Engineer: The target is proteasome assembly chaperone 3 from Ditrysia. The site is a strand and a helix with their adjoining loops, and the binder is a nanobody.

Target sequence: MELLDVMKNLTIKNVANESNQNFFKSIAADIDDVPTEIVYADYSDKIMLIISQYQKIGSLLMIQKEQVHSPLGSNDIYTTKVIFGASGEEQQVAARHLAEAIDICKPLCIFINLKSYDIETVKACKDIILDLKKEEK

Starting nanobody: EVQLVESGGGLVQPGRSLTLSCAASGSISRRYFTGWYRQAPGKQRELVAAIRYIITLKADSVKGRFTISRDNAKNSIYLQMNSLRPEDTALYYCARIRLLNLSADYWGQGTQVTVSS

Modelled complex:
């Protein structure tokens, strides 16, 4: 059973328990000829994001935006925690970048597994996620 | 402001190939997908393939058979259709899609593709 199928089932259950909503949005696209699936789910207490190339399971990360106060004022910092799996620096950097780009206001839980973490691929993921967030009918 | 002109349709036998072209008169911005929809008789218009820089989309029904590409110098996109089937018979439209999963804001006039044995 793929992780995406599990997430779809959870989203369907949540919609049945609440009003008819777009908690779960997904797209399958090729990014630089690499098959890519992106899932964006905006829950009341968190954002769930799945980015998967070649249907491979990645690490689960949690990113939170926190304010840090200093004599010069307050700053926003992003903290990253590995919840599950092996996670390298490039995955954590990409996840933090995406959290900043979508300007999260609640915890981001993200599965991410890309063939390459080059800047163009991460930017393409960002662009798709921003389009999914904006959702117009 | 943007004109889209399709070409390359025709009558072909099953298993053969065709290439559709769409020439644009205006800028194809990095913020838009440009792609192909098709409408078979008695059916709703459906997305076939779309492209925006390095991002491409394809309908499951054409995966492995159709390829979309872009030529920036000619401001054109192409749909290479291989292993054509009778079910691919439709009027094919070039379109510019303003946002993903939304209706197109510009349409071509369409080019007919007929696949018959």
């Amino acid at each position: 059973m793929e992780l995406l199928d599990v997430m779809k089932n959870l989203t369907i259950k949540n919609v049945a328990n609440e009003s008819n909503q777009n908690f779960f949005k997904s797209i399958a696209a090729d990014i630089d000829d690499v098959p890519t699936e992106i899932v964006y789910a905006d829950y009341s207490d968190k954002i769930m994001l799945i980015i998967s190339q070649y249907q491979k399971i990645g690490s689960l990360l949690m990113i939170q935006k926190e304010q840090v106060h200093s004599p010069l004022g307050s700053n926003d910092i992003y903290t990253t925690k590995v919840i599950f799996g092996a996670s390298g620096e490039e995955q954590q950097v990409a996840a933090r970048h995406l959290a900043e780009a979508i300007d999260i206001c609640k915890p981001l839980c993200i599965f991410i597994n890309l063939k390459s973490y080059d800047i163009e691929t991460v930017k393409a993921c960002k662009d798709i996620i921003l389009d999914l967030k904006k959702e117009e009918k | 402001e943007v004109q889209l002109v399709e070409s390359g349709g025709g009558l072909v036998q099953p298993g053969r190939s065709l290439t559709l072209s769409c020439a644009a008169s205006g800028s194809i911005s990095r913020r838009y997908f440009t792609g192909w929809y098709r409408q078979a008789p008695g059916k709703q218009r459906e997305l076939v393939a779309a492209i925006r820089y390095i991002i491409t989309l394809k309908a499951d029904s054409v995966k492995g058979r159709f390829t979309i590409s872009r030529d920036n110098a000619k401001n054109s996109i192409y749909l290479q259709m291989n292993s054509l089937r009778p079910e691919d018979t439709a009027l094919y439209y070039c379109a510019r899609i303003r946002l993903l999963n939304l209706s197109a804001d510009y349409w071509g006039q369409g080019t007919q593709v007929t696949v018959s044995s």

Analyst: All structures and outcomes here are computed predictions, not measurements, and real binding may differ. Numbering runs sequentially along each chain, without an antibody scheme. At the start, CDR2 forms backbone hydrogen bonds with target Asp30 and Asp32 and reaches across to the helix, which CDR3 also touches.

Engineer: What does p.Leu99Arg do in CDR3?

Analyst: The design ranks higher and becomes the parent sequence. Leu99 has no stable target contact, while arginine brushes target Asp131 and the nanobody shifts position. A positive charge may suit this acidic surface, though so light a contact explains little.

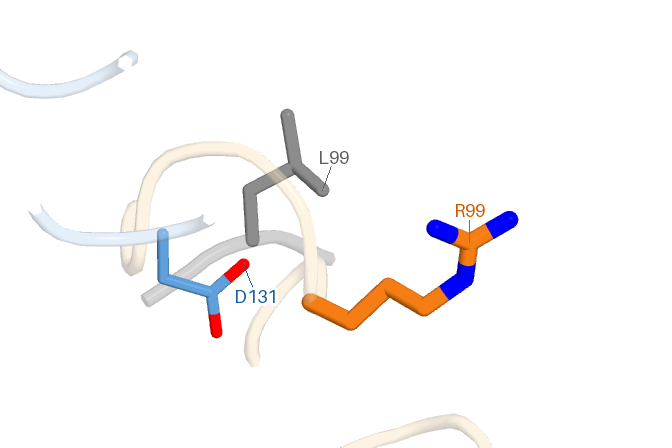
Mutation p.Leu99Arg near target Asp131, with the old binder overlaid on the new pose, the old side chain gray, the new one orange and target residues blue. In every panel, a dashed line is a polar contact in that particular model; the text goes by what most predictions agree on, which may be fewer bonds.

Engineer: And p.Thr56Leu/p.Arg99Asn?

Analyst: That pair ranks lower, so the parent sequence stays. In CDR2, Leu56 keeps threonine's backbone hydrogen bond to target Asp30, but Asn99 loses the light contact with target Asp131. Either mutation could be responsible.

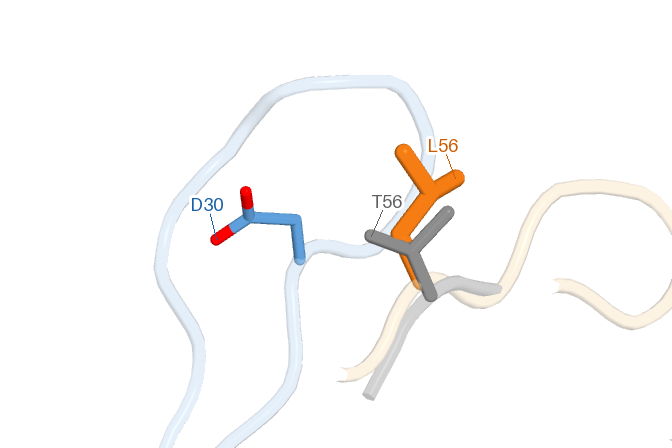
Mutation p.Thr56Leu beside target Asp30.

Engineer: How does p.Leu100Ile fare?

Analyst: It ranks higher and is carried forward. In the parent sequence, Leu100 of CDR3 only grazes target Asp131, whereas isoleucine rests against target Ile27, Ile128 and Asp131. Branching nearer the backbone probably fits the hydrophobic patch between strand and helix better.

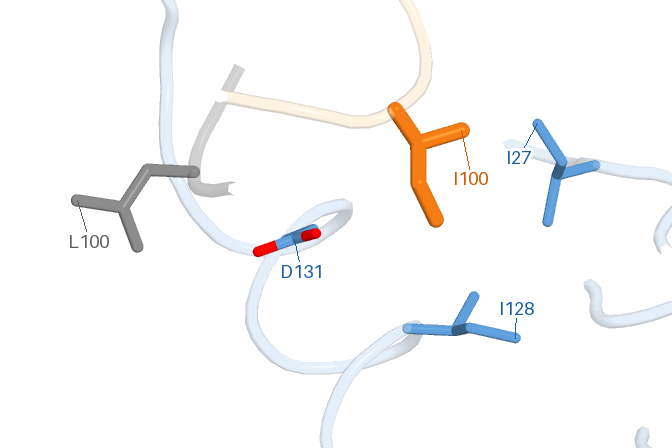
Mutation p.Leu100Ile with target Ile27, Ile128 and Asp131, the old binder overlaid on the new pose.

Engineer: What about p.Arg31Lys in CDR1?

Analyst: The ranking is essentially unchanged, and Arg31 stays. Neither side chain holds a contact with the target.

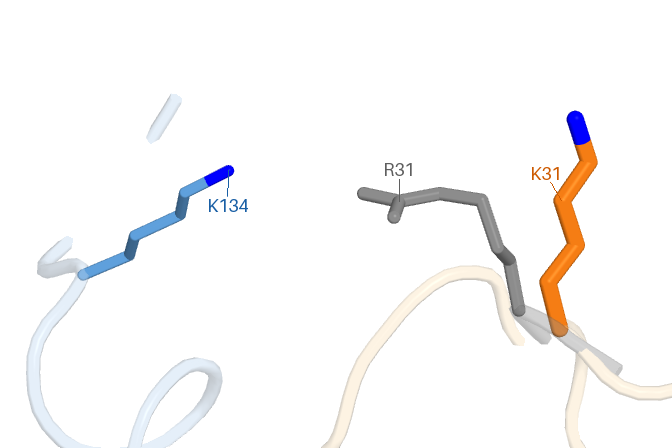
Mutation p.Arg31Lys with target Lys134.

Engineer: What happens with p.Thr56Tyr?

Analyst: This design ranks far lower and is dropped. Thr56 bonds through its backbone to target Asp30, but with tyrosine the nanobody cannot be placed reliably. The large ring may be hard to accommodate beside the target strand.

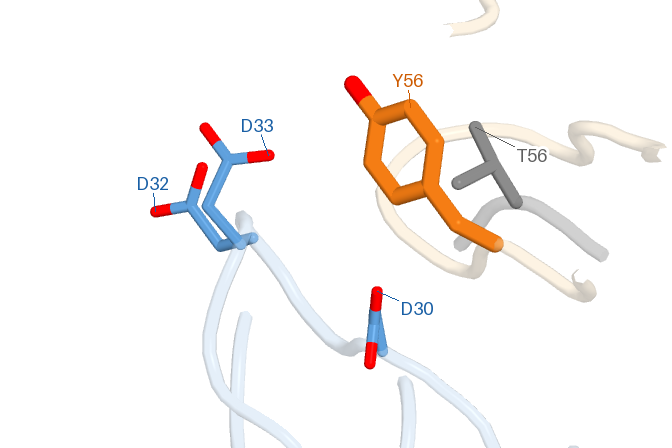
Mutation p.Thr56Tyr with target Asp30, Asp32 and Asp33.

Engineer: And p.Leu57Trp/p.Arg99Tyr?

Analyst: It ranks far lower, and neither mutation is kept. Leu57 lies against target Ile27 and Ala29, while tryptophan merely skims Ala28. Binder Arg99, by now resting on target Asp131 and Lys134, gives way to a tyrosine with no lasting contact. The pose moves, and binder Ile100 loses its packing against target Ile128 and Asp131. Either ring could cause the disruption.

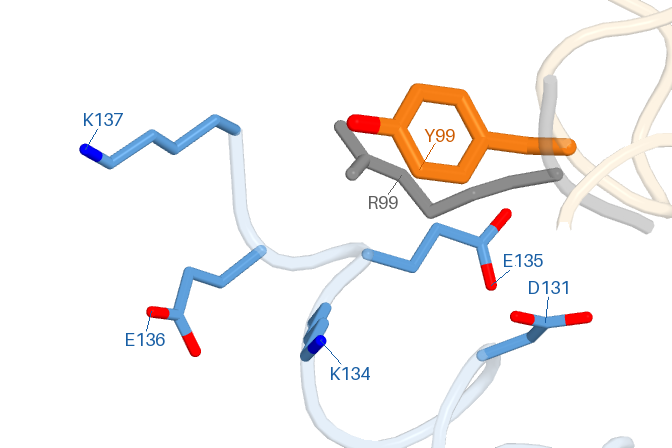
Mutation p.Arg99Tyr with target Asp131, Lys134, Glu135, Glu136 and Lys137.

Engineer: Where does p.Ile55Phe/p.Thr56Tyr rank?

Analyst: Far lower than the parent sequence, which stands. Ile55 sits on target Ala124 and Ile128, and binder Thr56 pairs with target Asp30, but the variant has no dependable pose. Tyrosine at 56 does that alone, so the phenylalanine cannot be judged separately.

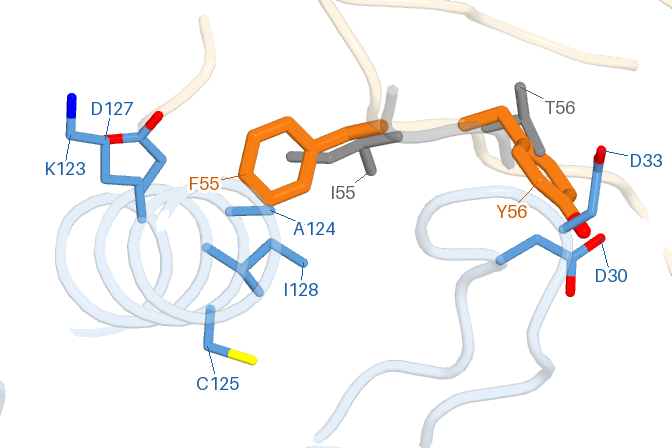
Mutations p.Ile55Phe/p.Thr56Tyr overlaid on the earlier pose, with target residues including Asp30, Asp33, Ala124 and Ile128.

Engineer: What comes of p.Ile100Asp?

Analyst: A far lower rank, so isoleucine remains. Its contacts with target Ile27, Ile128 and Asp131 disappear. Binder Arg99 gains a salt bridge to target Asp131 but leaves Lys134. A carboxylate is probably a poor match for a hydrophobic patch bordered by another acid.

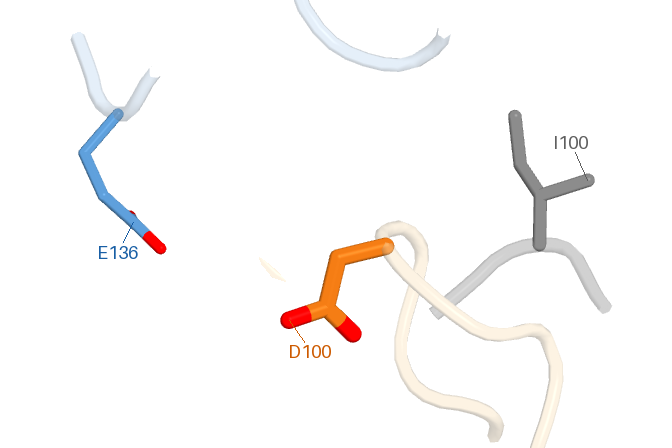
Mutation p.Ile100Asp with target Glu136, the old binder overlaid on the new pose.

Engineer: How about p.Arg52Thr in CDR2?

Analyst: It ranks far lower and is set aside. Arg52 leans on target Asp127 and forms a salt bridge with Asp131, while the threonine design has no trustworthy placement. A short, neutral side chain presumably cannot reach or balance those acids.

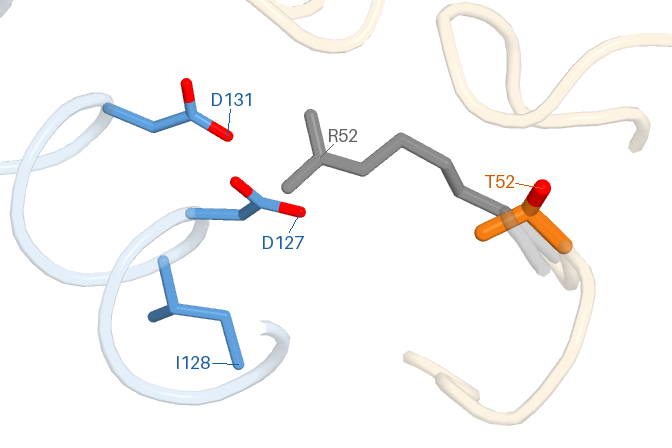
Mutation p.Arg52Thr with target Asp127, Ile128 and Asp131.

Engineer: And p.Phe33Asn/p.Tyr53Asn/p.Thr56His?

Analyst: Together they rank far lower, leaving the parent sequence unchanged. Binder Asn33 loses phenylalanine's faint contact with target Asp131. Binder Tyr53 packs against target Glu120 and hydrogen-bonds to it, whereas asparagine hardly reaches it. His56 preserves the backbone bond to target Asp30. Losing the tyrosine's contacts is a plausible cause, but no design isolates it.

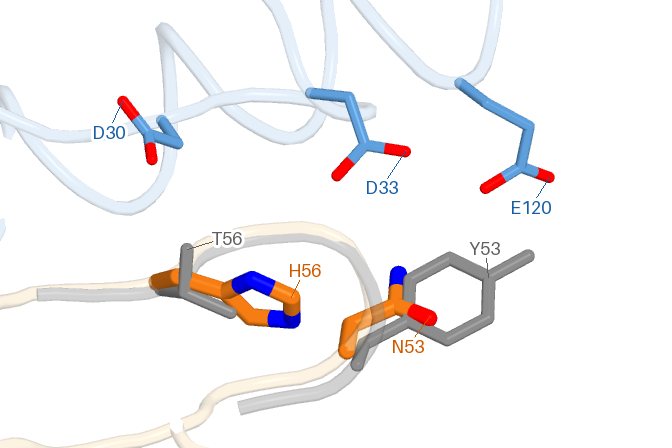
Mutations p.Tyr53Asn/p.Thr56His with target Asp30, Asp33 and Glu120.

Engineer: What does p.Phe33Tyr/p.Arg52Lys/p.Thr56Lys give?

Analyst: A design that ranks higher and takes over as the parent sequence. Binder Tyr33 lightly touches target Asp127 and Ile128 as well as Asp131. Lys52 makes its salt bridge with target Asp127, where arginine bridges to Asp131. Lys56 keeps the backbone bond to target Asp30 and adds a salt bridge to target Asp33. That extra charge pair may help, though the gain belongs to the three mutations as a set.

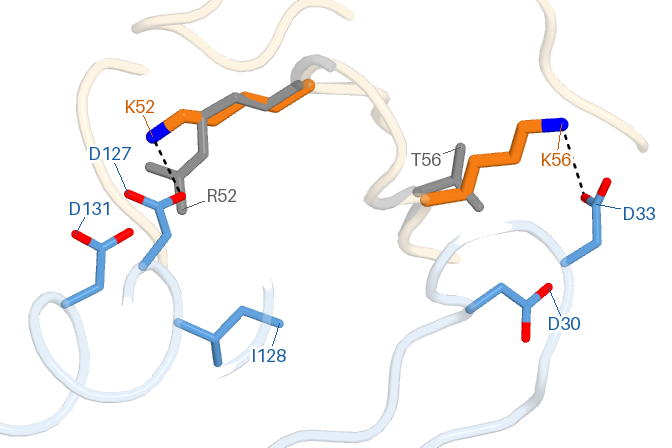
Mutations p.Arg52Lys/p.Thr56Lys with target Asp30, Asp33, Asp127, Ile128 and Asp131.

Engineer: How does p.Leu102Tyr do in CDR3?

Analyst: It ranks lower, and leucine stays. Leu102 has no persistent target contact, and tyrosine just grazes target Lys137. The contacts do not explain the drop.

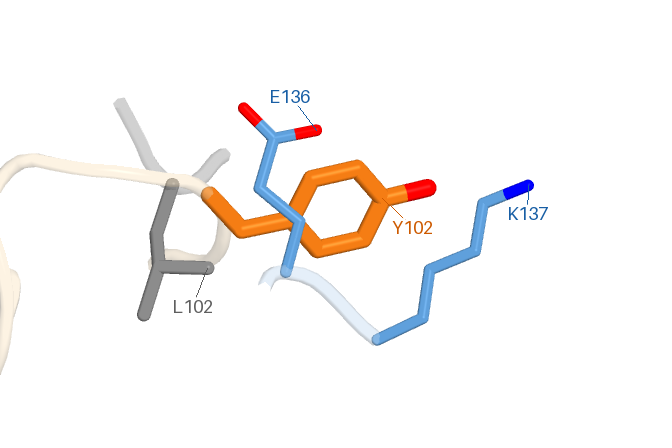
Mutation p.Leu102Tyr with target Glu136 and Lys137.

Engineer: And p.Ile54Tyr?

Analyst: That one ranks far lower and is discarded. Ile54 nestles among target Ile31, Asp32, Glu120 and Ala124, with a backbone hydrogen bond to Asp32. With tyrosine, the pose is uncertain. This junction of strand and helix seems to prefer a compact aliphatic side chain.

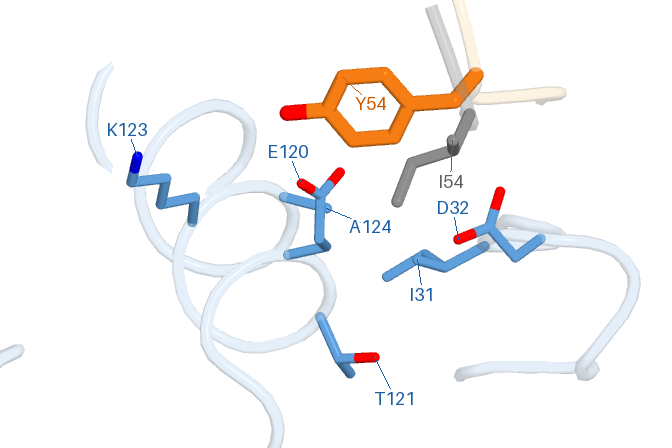
Mutation p.Ile54Tyr with target residues including Ile31, Asp32, Glu120 and Ala124.

Engineer: What is the effect of p.Arg99Glu?

Analyst: The charge reversal ranks lower, so arginine is retained. Arg99 lies against target Asp131 and Lys134, despite sharing the lysine's charge. Glutamate still meets target Asp131, but sets acid against acid, and binder Ile100 loses a backbone hydrogen bond to that same aspartate. Repulsion may be unsettling the loop.

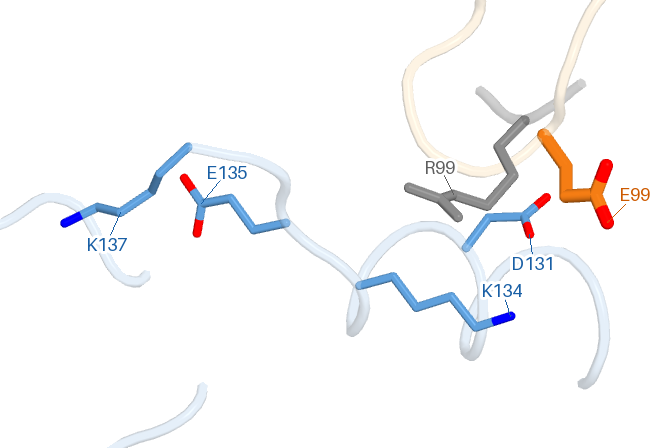
Mutation p.Arg99Glu with target Asp131, Lys134, Glu135 and Lys137.

Engineer: What about p.Lys58Tyr/p.Ile97Gln?

Analyst: The pair ranks higher, and both join the parent sequence. Tyr58 trades lysine's salt bridge with target Asp30 for a glancing contact, and binder position 97 has no firm target contact before or after. Elsewhere, binder Asn101 gains a hydrogen bond to the backbone of target Lys134. The benefit may be indirect and cannot be assigned to either mutation.

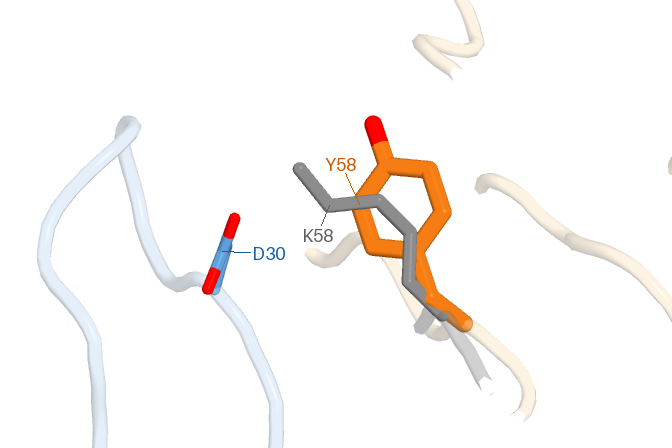
Mutation p.Lys58Tyr beside target Asp30.

Engineer: And p.Ile54Trp/p.Tyr58Leu/p.Ile100Val?

Analyst: It ranks far lower, and the parent sequence holds. Trp54 keeps isoleucine's contacts and adds a hydrogen bond to the backbone of target Glu120, but binder Tyr53 loses its bond and packing there. Leu58, like tyrosine, only brushes target Asp30. Val100 keeps its contacts with target Asp131 and meets Leu132, but gives up target Ile27 and Ile128. The losses in either CDR could matter.

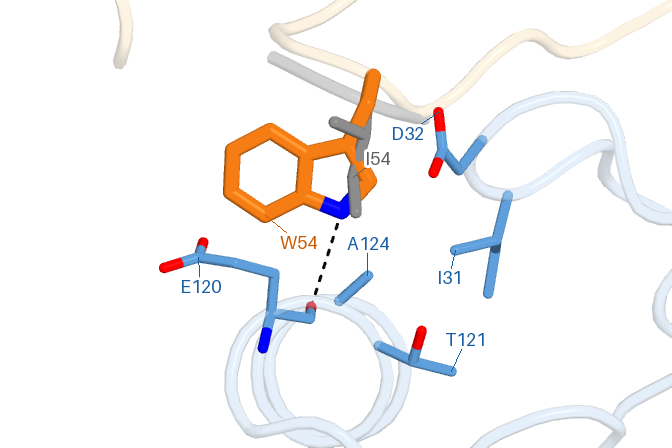
Mutation p.Ile54Trp with target Ile31, Asp32, Glu120, Thr121 and Ala124.

Engineer: Which design is best overall?

Analyst: The one carrying p.Phe33Tyr/p.Arg52Lys/p.Thr56Lys/p.Lys58Tyr/p.Ile97Gln/p.Leu99Arg/p.Leu100Ile. It ranks far higher than the starting nanobody, and its interface is predicted with confidence.

Its sequence: EVQLVESGGGLVQPGRSLTLSCAASGSISRRYYTGWYRQAPGKQRELVAAIKYIIKLYADSVKGRFTISRDNAKNSIYLQMNSLRPEDTALYYCARQRRINLSADYWGQGTQVTVSS

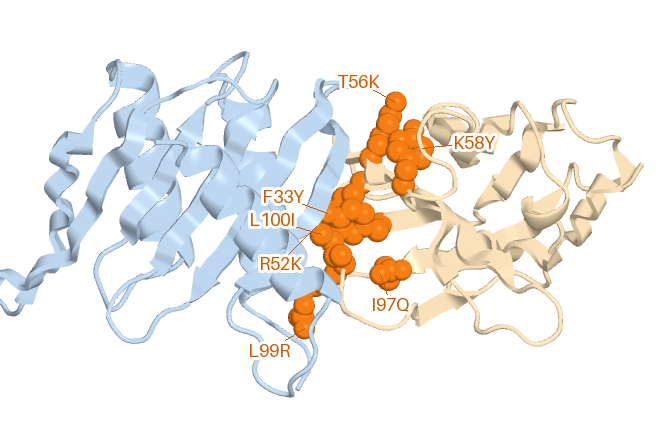
The whole final complex, with the target pale blue, the binder pale orange and side chains that differ from the start as orange spheres.

Engineer: So what does this target want from a binder?

Analyst: The predictions favor aliphatic side chains covering its strand and helix: isoleucine at binder positions 54, 55 and 100, and leucine at 57. Backbone hydrogen bonds tie CDR2 to target Asp30 and Asp32.

Around that core, they favor partners for the target's acids. Binder Lys52 pairs with target Asp127, binder Lys56 with target Asp33, and binder Arg99 rests on target Asp131. Binder Tyr53 hydrogen-bonds to target Glu120, and binder Asn101 to the backbone of target Asp131 and Lys134.

On the binder, they disfavor tyrosine at 54, 56 or 102, acids at 99 or 100, and a short, neutral residue such as threonine at 52. Large rings at 55, 57 and 99 also appear in designs that rank far lower, but only alongside other mutations, so that warning is less certain.